Editing an antibody Fv against a Rotaria DRBM domain-containing protein

The target was a DRBM domain-containing protein from Rotaria: MQQASPIKVINDLARRNKIFVEYRLEKESGPAHAKIYTVRLYVGDKDYVGTERSIKLAQRAAAQLALDDHRNLLITNNYDQDISQTNGKIYS

The starting Fv had a heavy chain (HC) and a light chain (LC), each numbered sequentially: VH: QVQLVQSGAEVKKPGASVKVSCETSGYDFTKAVISWVRQAPGHGLEWMGWIVVYSGRTNYAQKLQGRVTMTTDTSTSTAYMELRSLRSDDTAVYYCARVDRVDRILAYWGQGTLVTVSS VL: DIQMTQSPSSVSASVGDRVTITCRASQGIDDYLAWFQHKPGKAPKLLIYAADNLQSGVPSRFSGSGSGTDFTLTISSLQPEDFATYYCQQYWLTPYTFGQGTRLEIK

In silico complex, binder last:
């Protein structure tokens, strides 16, 4: 069973629900060899923050938080009858 | 069908402010996200930021933070970009563009507004 | 910020030529890349989105390819109206960033 990236799942969910999604590189900190990146993900009016050693990891962390909160996103569209019975996670 | 029509060219002195308008049609403006992009003479395109109309949330390029304000007027379907404390290197053509709400691409553009900053 | 680097800075070519322009991102952007054509006095025009999807109304002689960090725009048979400056642009995350541009000139 193959798990989709949290980034892909959130992007697909937002597309189906016509919700504006924005990944914002908010902050880079630390020395050049050990940079830490903060990415803020907006899903409509809600936001989620990931802070990791790469931009992609920070994006994935923010997207995972949005997936963990996915009940509010799924309920608004009622597309997810089978999905809601899979521990509240969205996987292909 | 989707149209973005911008205000006319402006000449400003250093230290002044400019406010460029972008009147939209052919779409529900309350669902729009409007981005601003500029091009200085001899330079490439530079993203300035955007405004999400329904919420008023803005995202500004860091180098412009504190000098730029993006606003909307839903009664006239118009977006505005105000740039304060103008410098000569703010001389540019300023474009508004509509961000596709789903794909986030810059598919529709205004005609551009030349702002010249000179003493 | 994600930096976008185009190559070459300019190209001199004749009508009917095949032209290739490359774009490199400073980090992976998956396929979140667009190509724009820009002529003096006009707004930029979207040609390609998602690296290889042709925008409606754009001639089929334009094509895009690539994924991750390395991307290519190809014009298969150059026409007189294709002389312009071309920009790649990432929309993976904000701030959105553009390549420095490639000026395509008539030989």
């Amino acid at each position: 069973m193959q798990q989709a990236s949290p980034i892909k799942v959130i992007n697909d969910l937002a597309r189906r629900n016509k919700i504006f999604v924005e990944y914002r590189l908010e902050k880079e900190s630390g020395p050049a060899h050990a940079k830490i990146y903060t990415v803020r993900l907006y899903v409509g009016d809600k936001d989620y923050v990931g802070t990791e050693r790469s931009i992609k990891l920070a994006q994935r962390a923010a997207a995972q938080l949005a997936l963990d909160d996915h009940r509010n996103l799924l309920i608004t569209n009622n597309y997810d009858q089978d999905i809601s019975q899979t521990n509240g996670k969205i996987y292909s | 069908q989707v149209q973005l029509v911008q205000s006319g060219a402006e000449v400003k002195k250093p230290g002044a402010s400019v406010k460029v308008s972008c009147e939209t049609s052919g779409y529900d403006f309350t669902k729009a996200v409007i981005s601003w992009v500029r091009q200085a003479p001899g330079h490439g395109l530079e993203w300035m930021g955007w405004i999400v109309v329904y919420s008023g949330r803005t995202n500004y390029a860091q180098k412009l933070q504190g000098r730029v304000t993006m606003t909307t007027d839903t009664s006239t379907s118009t977006a505005y970009m105000e740039l304060r404390s103008l410098r000569s290197d703010d001389t540019a053509v300023y474009y508004c563009a509509r961000v596709d709400r789903v794909d986030r691409i810059l598919a529709y553009w205004g005609q551009g507004t030349l702002v010249t900053v000179s003493s | 910020d994600i930096q976008m680097t185009q190559s070459p800075s300019s190209v001199s070519a004749s009508v009917g030529d095949r032209v290739t322009i490359t774009c490199r991102a400073s980090q992976g952007i998956d396929d979140y890349l667009a190509w724009f054509q820009h002529k003096p006095g006009k707004a930029p025009k979207l040609l390609i989105y998602a690296a290889d999807n042709l925008q409606s109304g754009v001639p089929s002689r334009f094509s895009g390819s690539g994924s991750g960090t390395d991307f290519t725009l190809t014009i298969s048979s150059l026409q007189p109206e294709d002389f312009a400056t071309y920009y790649c642009q990432q929309y993976w995350l904000t701030p959105y960033t553009f390549g420095q541009g490639t000026r395509l000139e008539i030989k």

All structures and binding outcomes described here were computed, not measured.

The first variant, HC p.Arg104Lys, was predicted to be harmless, ranking about level with the starting design, its parent. Arginine had rested against target Phe20. Lysine did too, and reached target Val21 with a hydrogen bond to its backbone, but HC Val99 lost touch with Phe20. These changes may have balanced out, and the parent was kept.

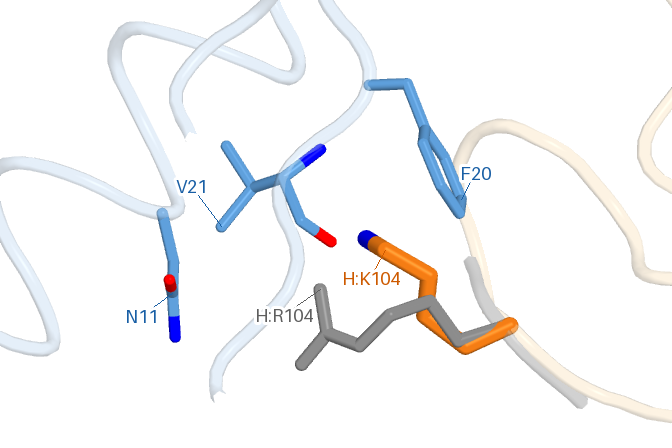
HC p.Arg104Lys, with the old side chain in gray, the new one in orange, and target Asn11, Phe20 and Val21 in blue. Each close-up shows one of several predicted models, with close polar atoms joined by dashes; some don't hold up in repeat predictions, and the text doesn't count them.

HC p.Trp50Arg made no clear difference to predicted binding. Tryptophan had lain against target Phe20 and hydrogen-bonded to target Glu22, whereas arginine offered only a salt bridge to Glu22. The pose shifted, and HC Arg57 left Glu22 for target Asp47. The added charge seemed to rearrange the pairings without net benefit, and the edit was dropped.

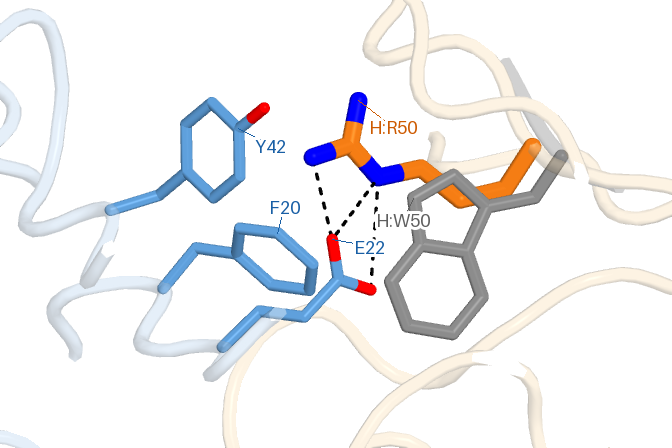
HC p.Trp50Arg beside target Phe20, Glu22 and Tyr42.

A variant combining HC p.Arg57Ser, HC p.Asn59Arg and HC p.Asp100Tyr scored far below the parent. In the parent, HC Arg57 and Asn59 both bonded to target Glu22, while HC Asp100 only grazed target Phe20. The variant could not be placed reliably, so its contacts were unknown. Removing partners of Glu22 was a plausible cause, but no single edit could be blamed.

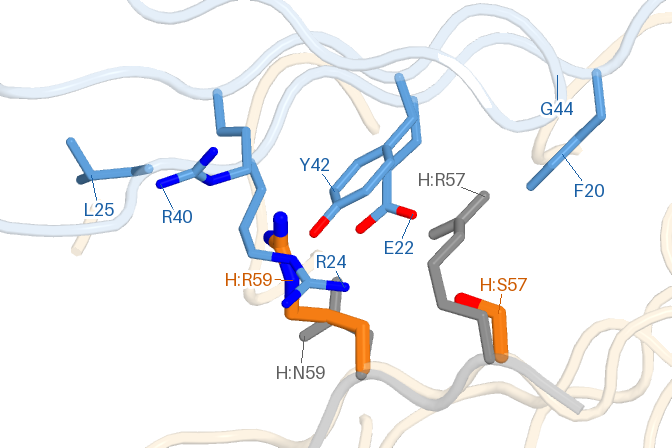
HC p.Arg57Ser and p.Asn59Arg, overlaid on the parent's pose near target Glu22, Arg24 and Tyr42.

HC p.Arg101Val was predicted to be helpful. In this CDR-H3 position, arginine had touched target Lys18 and Phe20 and hydrogen-bonded to the Lys18 backbone. Valine kept only the Phe20 contact. A compact hydrophobic group may have suited that aromatic ring better than a long, positively charged one lying close to a lysine. This variant became the parent.

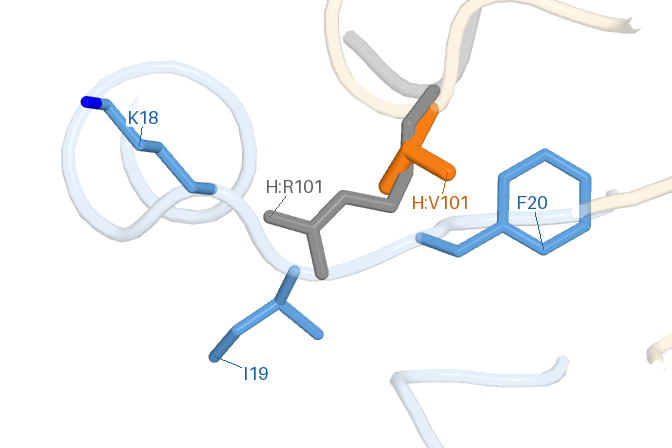
HC p.Arg101Val with target Lys18, Ile19 and Phe20.

With HC p.Arg57Met came a large predicted loss. Methionine preserved this CDR-H2 residue's contact with target Tyr42 but, being uncharged, could not replace its salt bridge to target Glu22. HC Asn59 also switched its hydrogen bond from Glu22 to target Arg24, and HC Asp103 lost its salt bridge to target Arg15. The arginine appeared to organize a polar network that new hydrogen bonds elsewhere could not replace, and it stayed.

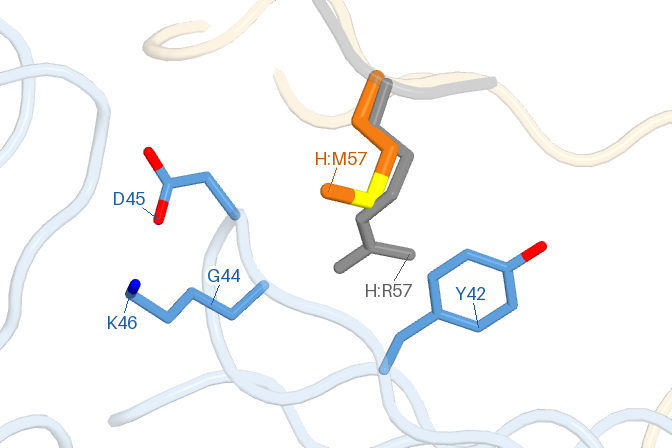
HC p.Arg57Met near target Tyr42, Gly44 and Asp45, with the parent overlaid on the variant's pose.

Together, HC p.Tyr54Ala, HC p.Asp103Glu and LC p.Thr94Ala ranked worse than the parent. HC Ala54 gave up only faint contacts with target Gly44 and Asp45, and HC Glu103 maintained the salt bridge to target Arg15. LC Thr94, however, had paired backbone to backbone with target Tyr23 and Leu25, while alanine merely brushed Tyr23 in a shifted pose. Threonine favors extended backbones and may have supported that pairing, although its edit was not tested alone. The variant was set aside.

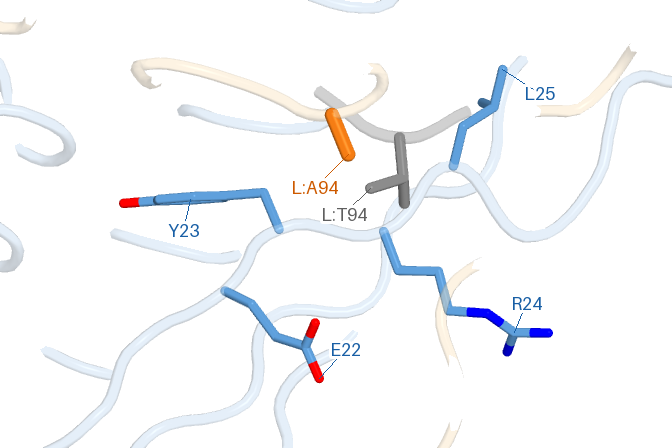
LC p.Thr94Ala alongside target Glu22, Tyr23, Arg24 and Leu25.

The LC p.Leu93Val variant was predicted to bind much more tightly. Leucine in this CDR-L3 position had touched target Tyr23, Leu25 and Gln59. Valine kept Tyr23 and Leu25 and exchanged Gln59 for target Arg24 and Ile55. Nearby, LC Ile2 met Ile55, and LC Gln27 hydrogen-bonded to target Tyr37 and the Ile55 backbone, though LC Trp92 lost a hydrogen bond to Gln59. The shorter, beta-branched side chain probably fitted more snugly against the target strand. The edit was carried forward.

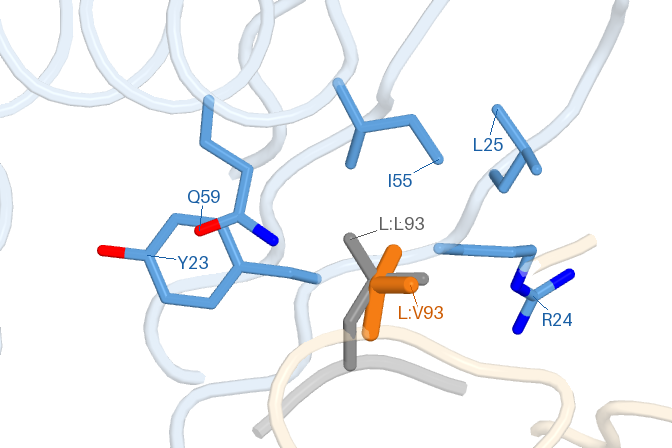
LC p.Leu93Val among target Tyr23, Arg24, Leu25, Ile55 and Gln59.

Combining HC p.Ser55Asn, HC p.Asp103Glu and LC p.Trp92Phe gave a predicted gain. HC Asn55 hydrogen-bonded to target Asp45, which serine had hardly reached, and HC Glu103 retained the salt bridge to target Arg15. The smaller ring of LC Phe92 left target Ile7 for Ile55 while staying against target Lys56 and Gln59. HC Tyr54 also settled against Asp45, and LC Asp30 against Lys56. The credit could not be divided among the edits, and all three passed into the new parent.

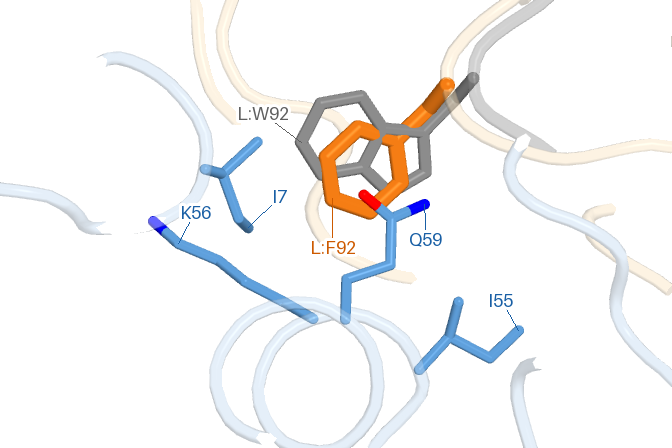
LC p.Trp92Phe with target Ile7, Ile55, Lys56 and Gln59.

HC p.Val102Ala, LC p.Asp30Glu and LC p.Asp31Asn were jointly predicted to be harmless. Alanine lost most of valine's contact with target Arg15, glutamate preserved aspartate's salt bridge to target Lys56, and LC residue 31 had no lasting contact in either form. Conserving the charge pair may have been enough. The parent was unchanged.

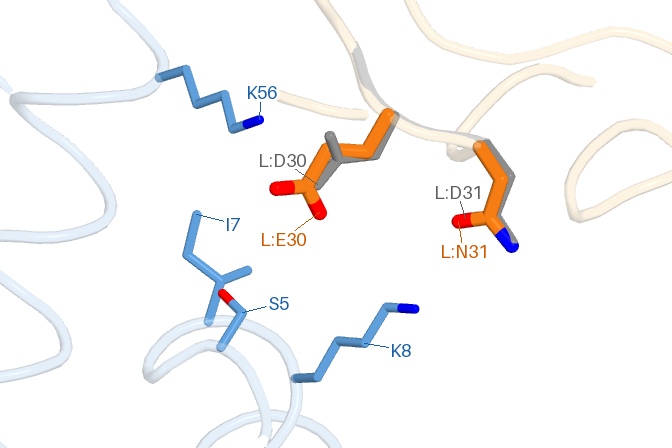
LC p.Asp30Glu and p.Asp31Asn near target Ile7, Lys8 and Lys56.

HC p.Tyr54Lys scored about the same as the parent. Tyrosine had hydrogen-bonded to target Asp45 and leaned on target Tyr91, whereas lysine made no persistent contact, even with the oppositely charged Asp45. Those contacts with the target's loops apparently contributed little. The edit was not kept.

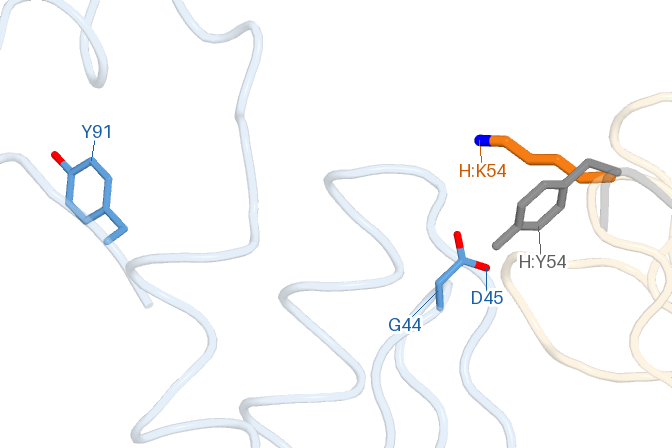
HC p.Tyr54Lys with target Gly44, Asp45 and Tyr91.

LC p.Phe92Tyr was predicted to be harmful. Both rings lay against target Ile55, Lys56 and Gln59, and the backbone hydrogen bond to Gln59 survived, but LC Asp30 no longer nestled against Lys56. The contacts explained little beyond that. The added hydroxyl may have crowded the site or been costly to remove from water. Phenylalanine stayed.

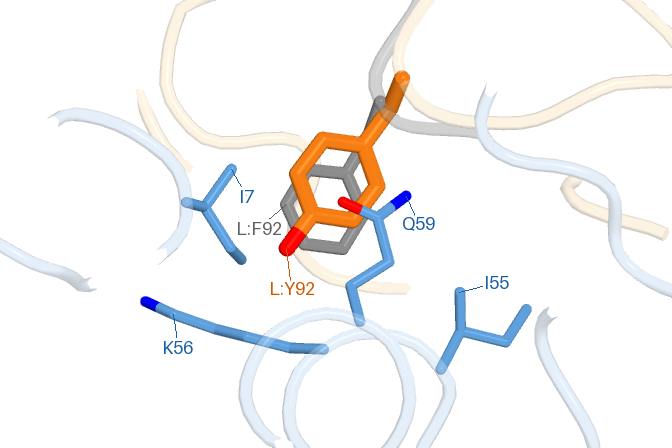
LC p.Phe92Tyr beside target Ile7, Ile55, Lys56 and Gln59.

A variant with HC p.Val101Arg, LC p.Phe92Trp and LC p.Val93Leu, all returns to starting residues, ranked far worse. HC Arg101 kept target Phe20 and found a salt bridge to target Asp80. LC Trp92 left target Ile55 and Lys56 for Ile7, and LC Leu93 lost target Arg24. The LC Ile2 contact with Ile55 and the LC Gln27 hydrogen bonds also disappeared. The new salt bridge seemed unable to offset a looser light-chain fit, and the parent stood.

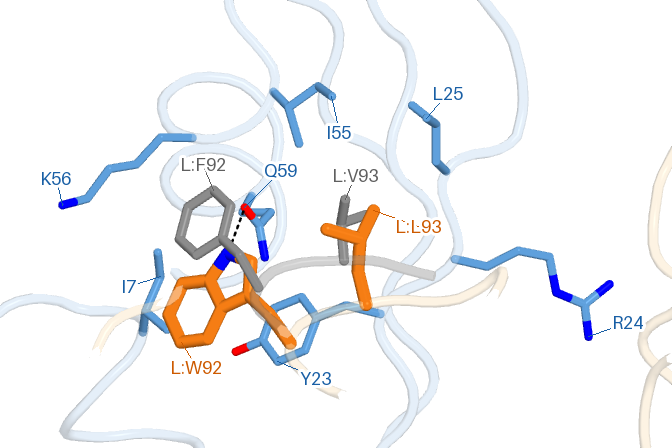
LC p.Val93Leu and p.Phe92Trp among target Ile7, Tyr23, Arg24, Leu25, Ile55 and Gln59.

The combination of HC p.Thr30Ser, HC p.Tyr54Glu and HC p.Val101Glu brought neither a predicted gain nor a loss. HC Ser30 lost a glancing contact with target Tyr91, HC Glu54 let go of target Asp45 and Tyr91, and HC Glu101 only skimmed target Phe20, while LC Gln27 added contact with target Tyr37. This suggested that the earlier gain at HC position 101 owed more to removing arginine than to adding valine, though the accompanying edits left that uncertain. None was carried forward.

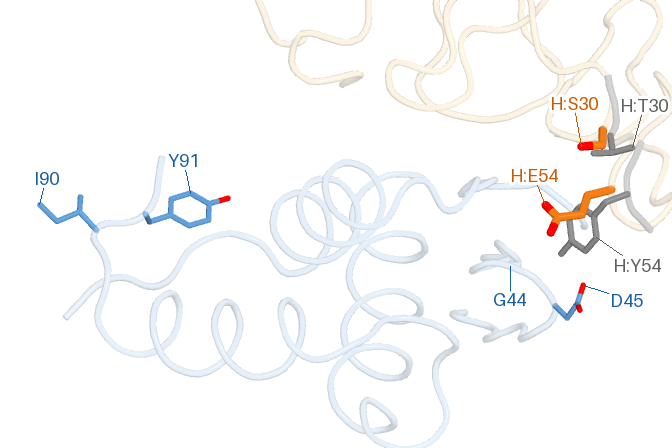
HC p.Tyr54Glu and p.Thr30Ser near target Gly44, Asp45, Ile90 and Tyr91.

With LC p.Val93Leu alone, the Fv was predicted to bind more weakly than the parent. Leucine held on to target Tyr23, Leu25 and Ile55 but traded target Arg24 for Val39. That modest change did not fully explain the loss, but it agreed with the idea that valine's shape suited the strand better. Valine was retained.

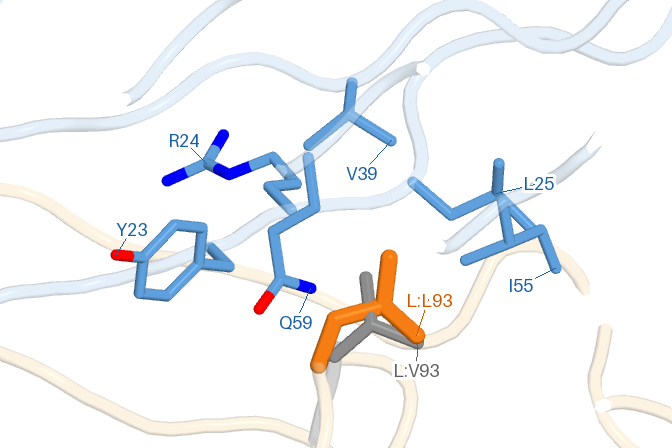
LC p.Val93Leu with target Tyr23, Arg24, Leu25, Val39 and Ile55.

HC p.Arg104Gly, LC p.Asp30Tyr and LC p.Phe92Tyr together produced a large predicted loss. In the parent, HC Arg104 covered target Phe20 and Val21, LC Asp30 formed a salt bridge with target Lys56, and LC Phe92 lay along the helix bearing that lysine. No dependable model of the variant's complex emerged. The LC position 92 edit had already ranked worse alone, and removing the arginine side chain and the acidic charge may have added to the cost. The variant was discarded.

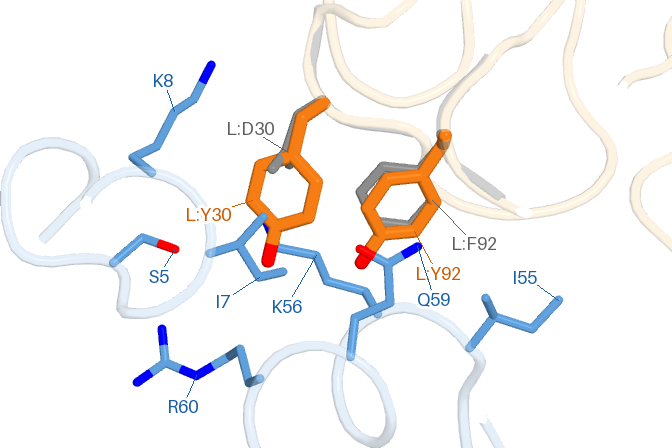
LC p.Phe92Tyr and p.Asp30Tyr, overlaid on the parent's pose near target Ile7, Ile55, Lys56 and Gln59.

The best design overall carried HC p.Ser55Asn, HC p.Arg101Val, HC p.Asp103Glu, LC p.Trp92Phe and LC p.Leu93Val. It ranked far better than the start, and its interface was predicted with confidence.

Its sequence was: VH: QVQLVQSGAEVKKPGASVKVSCETSGYDFTKAVISWVRQAPGHGLEWMGWIVVYNGRTNYAQKLQGRVTMTTDTSTSTAYMELRSLRSDDTAVYYCARVDVVERILAYWGQGTLVTVSS VL: DIQMTQSPSSVSASVGDRVTITCRASQGIDDYLAWFQHKPGKAPKLLIYAADNLQSGVPSRFSGSGSGTDFTLTISSLQPEDFATYYCQQYFVTPYTFGQGTRLEIK

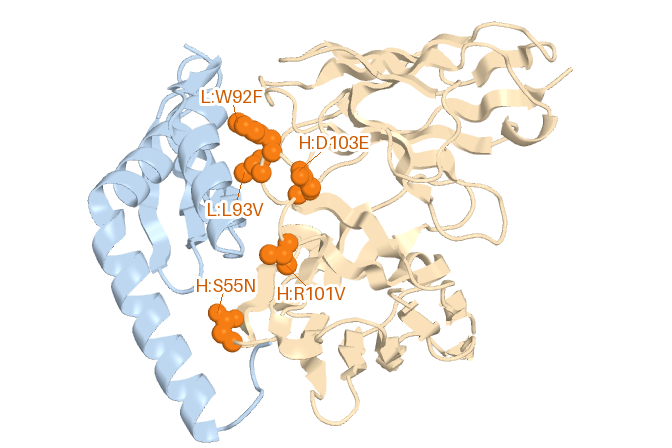
The whole final complex, with the target in pale blue, the binder in pale orange, and side chains that differ from the start as orange spheres.

The predictions favored a binder that followed the target strand from Val21 to Leu25 and fitted closely against the helix bearing target Ile55, Lys56 and Gln59. The clearest preference was for compact valine over leucine at LC position 93. Beside it, they favored a plain phenyl ring at LC position 92, where tyrosine ranked worse, and probably threonine at LC position 94 to sustain the backbone pairing.

On the heavy chain, they favored positively charged Arg57 facing target Glu22, supported by hydrogen bonds from HC Trp50 and Asn59. Target Phe20 was surrounded by nonpolar surface from HC Val33, Trp50, Val52 and Val101, along with a long side chain, arginine or lysine, at HC position 104. Either acidic residue appeared acceptable at HC position 103 and LC position 30, opposite target Arg15 and Lys56, and HC position 54 tolerated either charge. The predictions argued against arginine at HC position 101, against losing the charge at HC position 57, and against extra bulk at LC positions 92 and 93.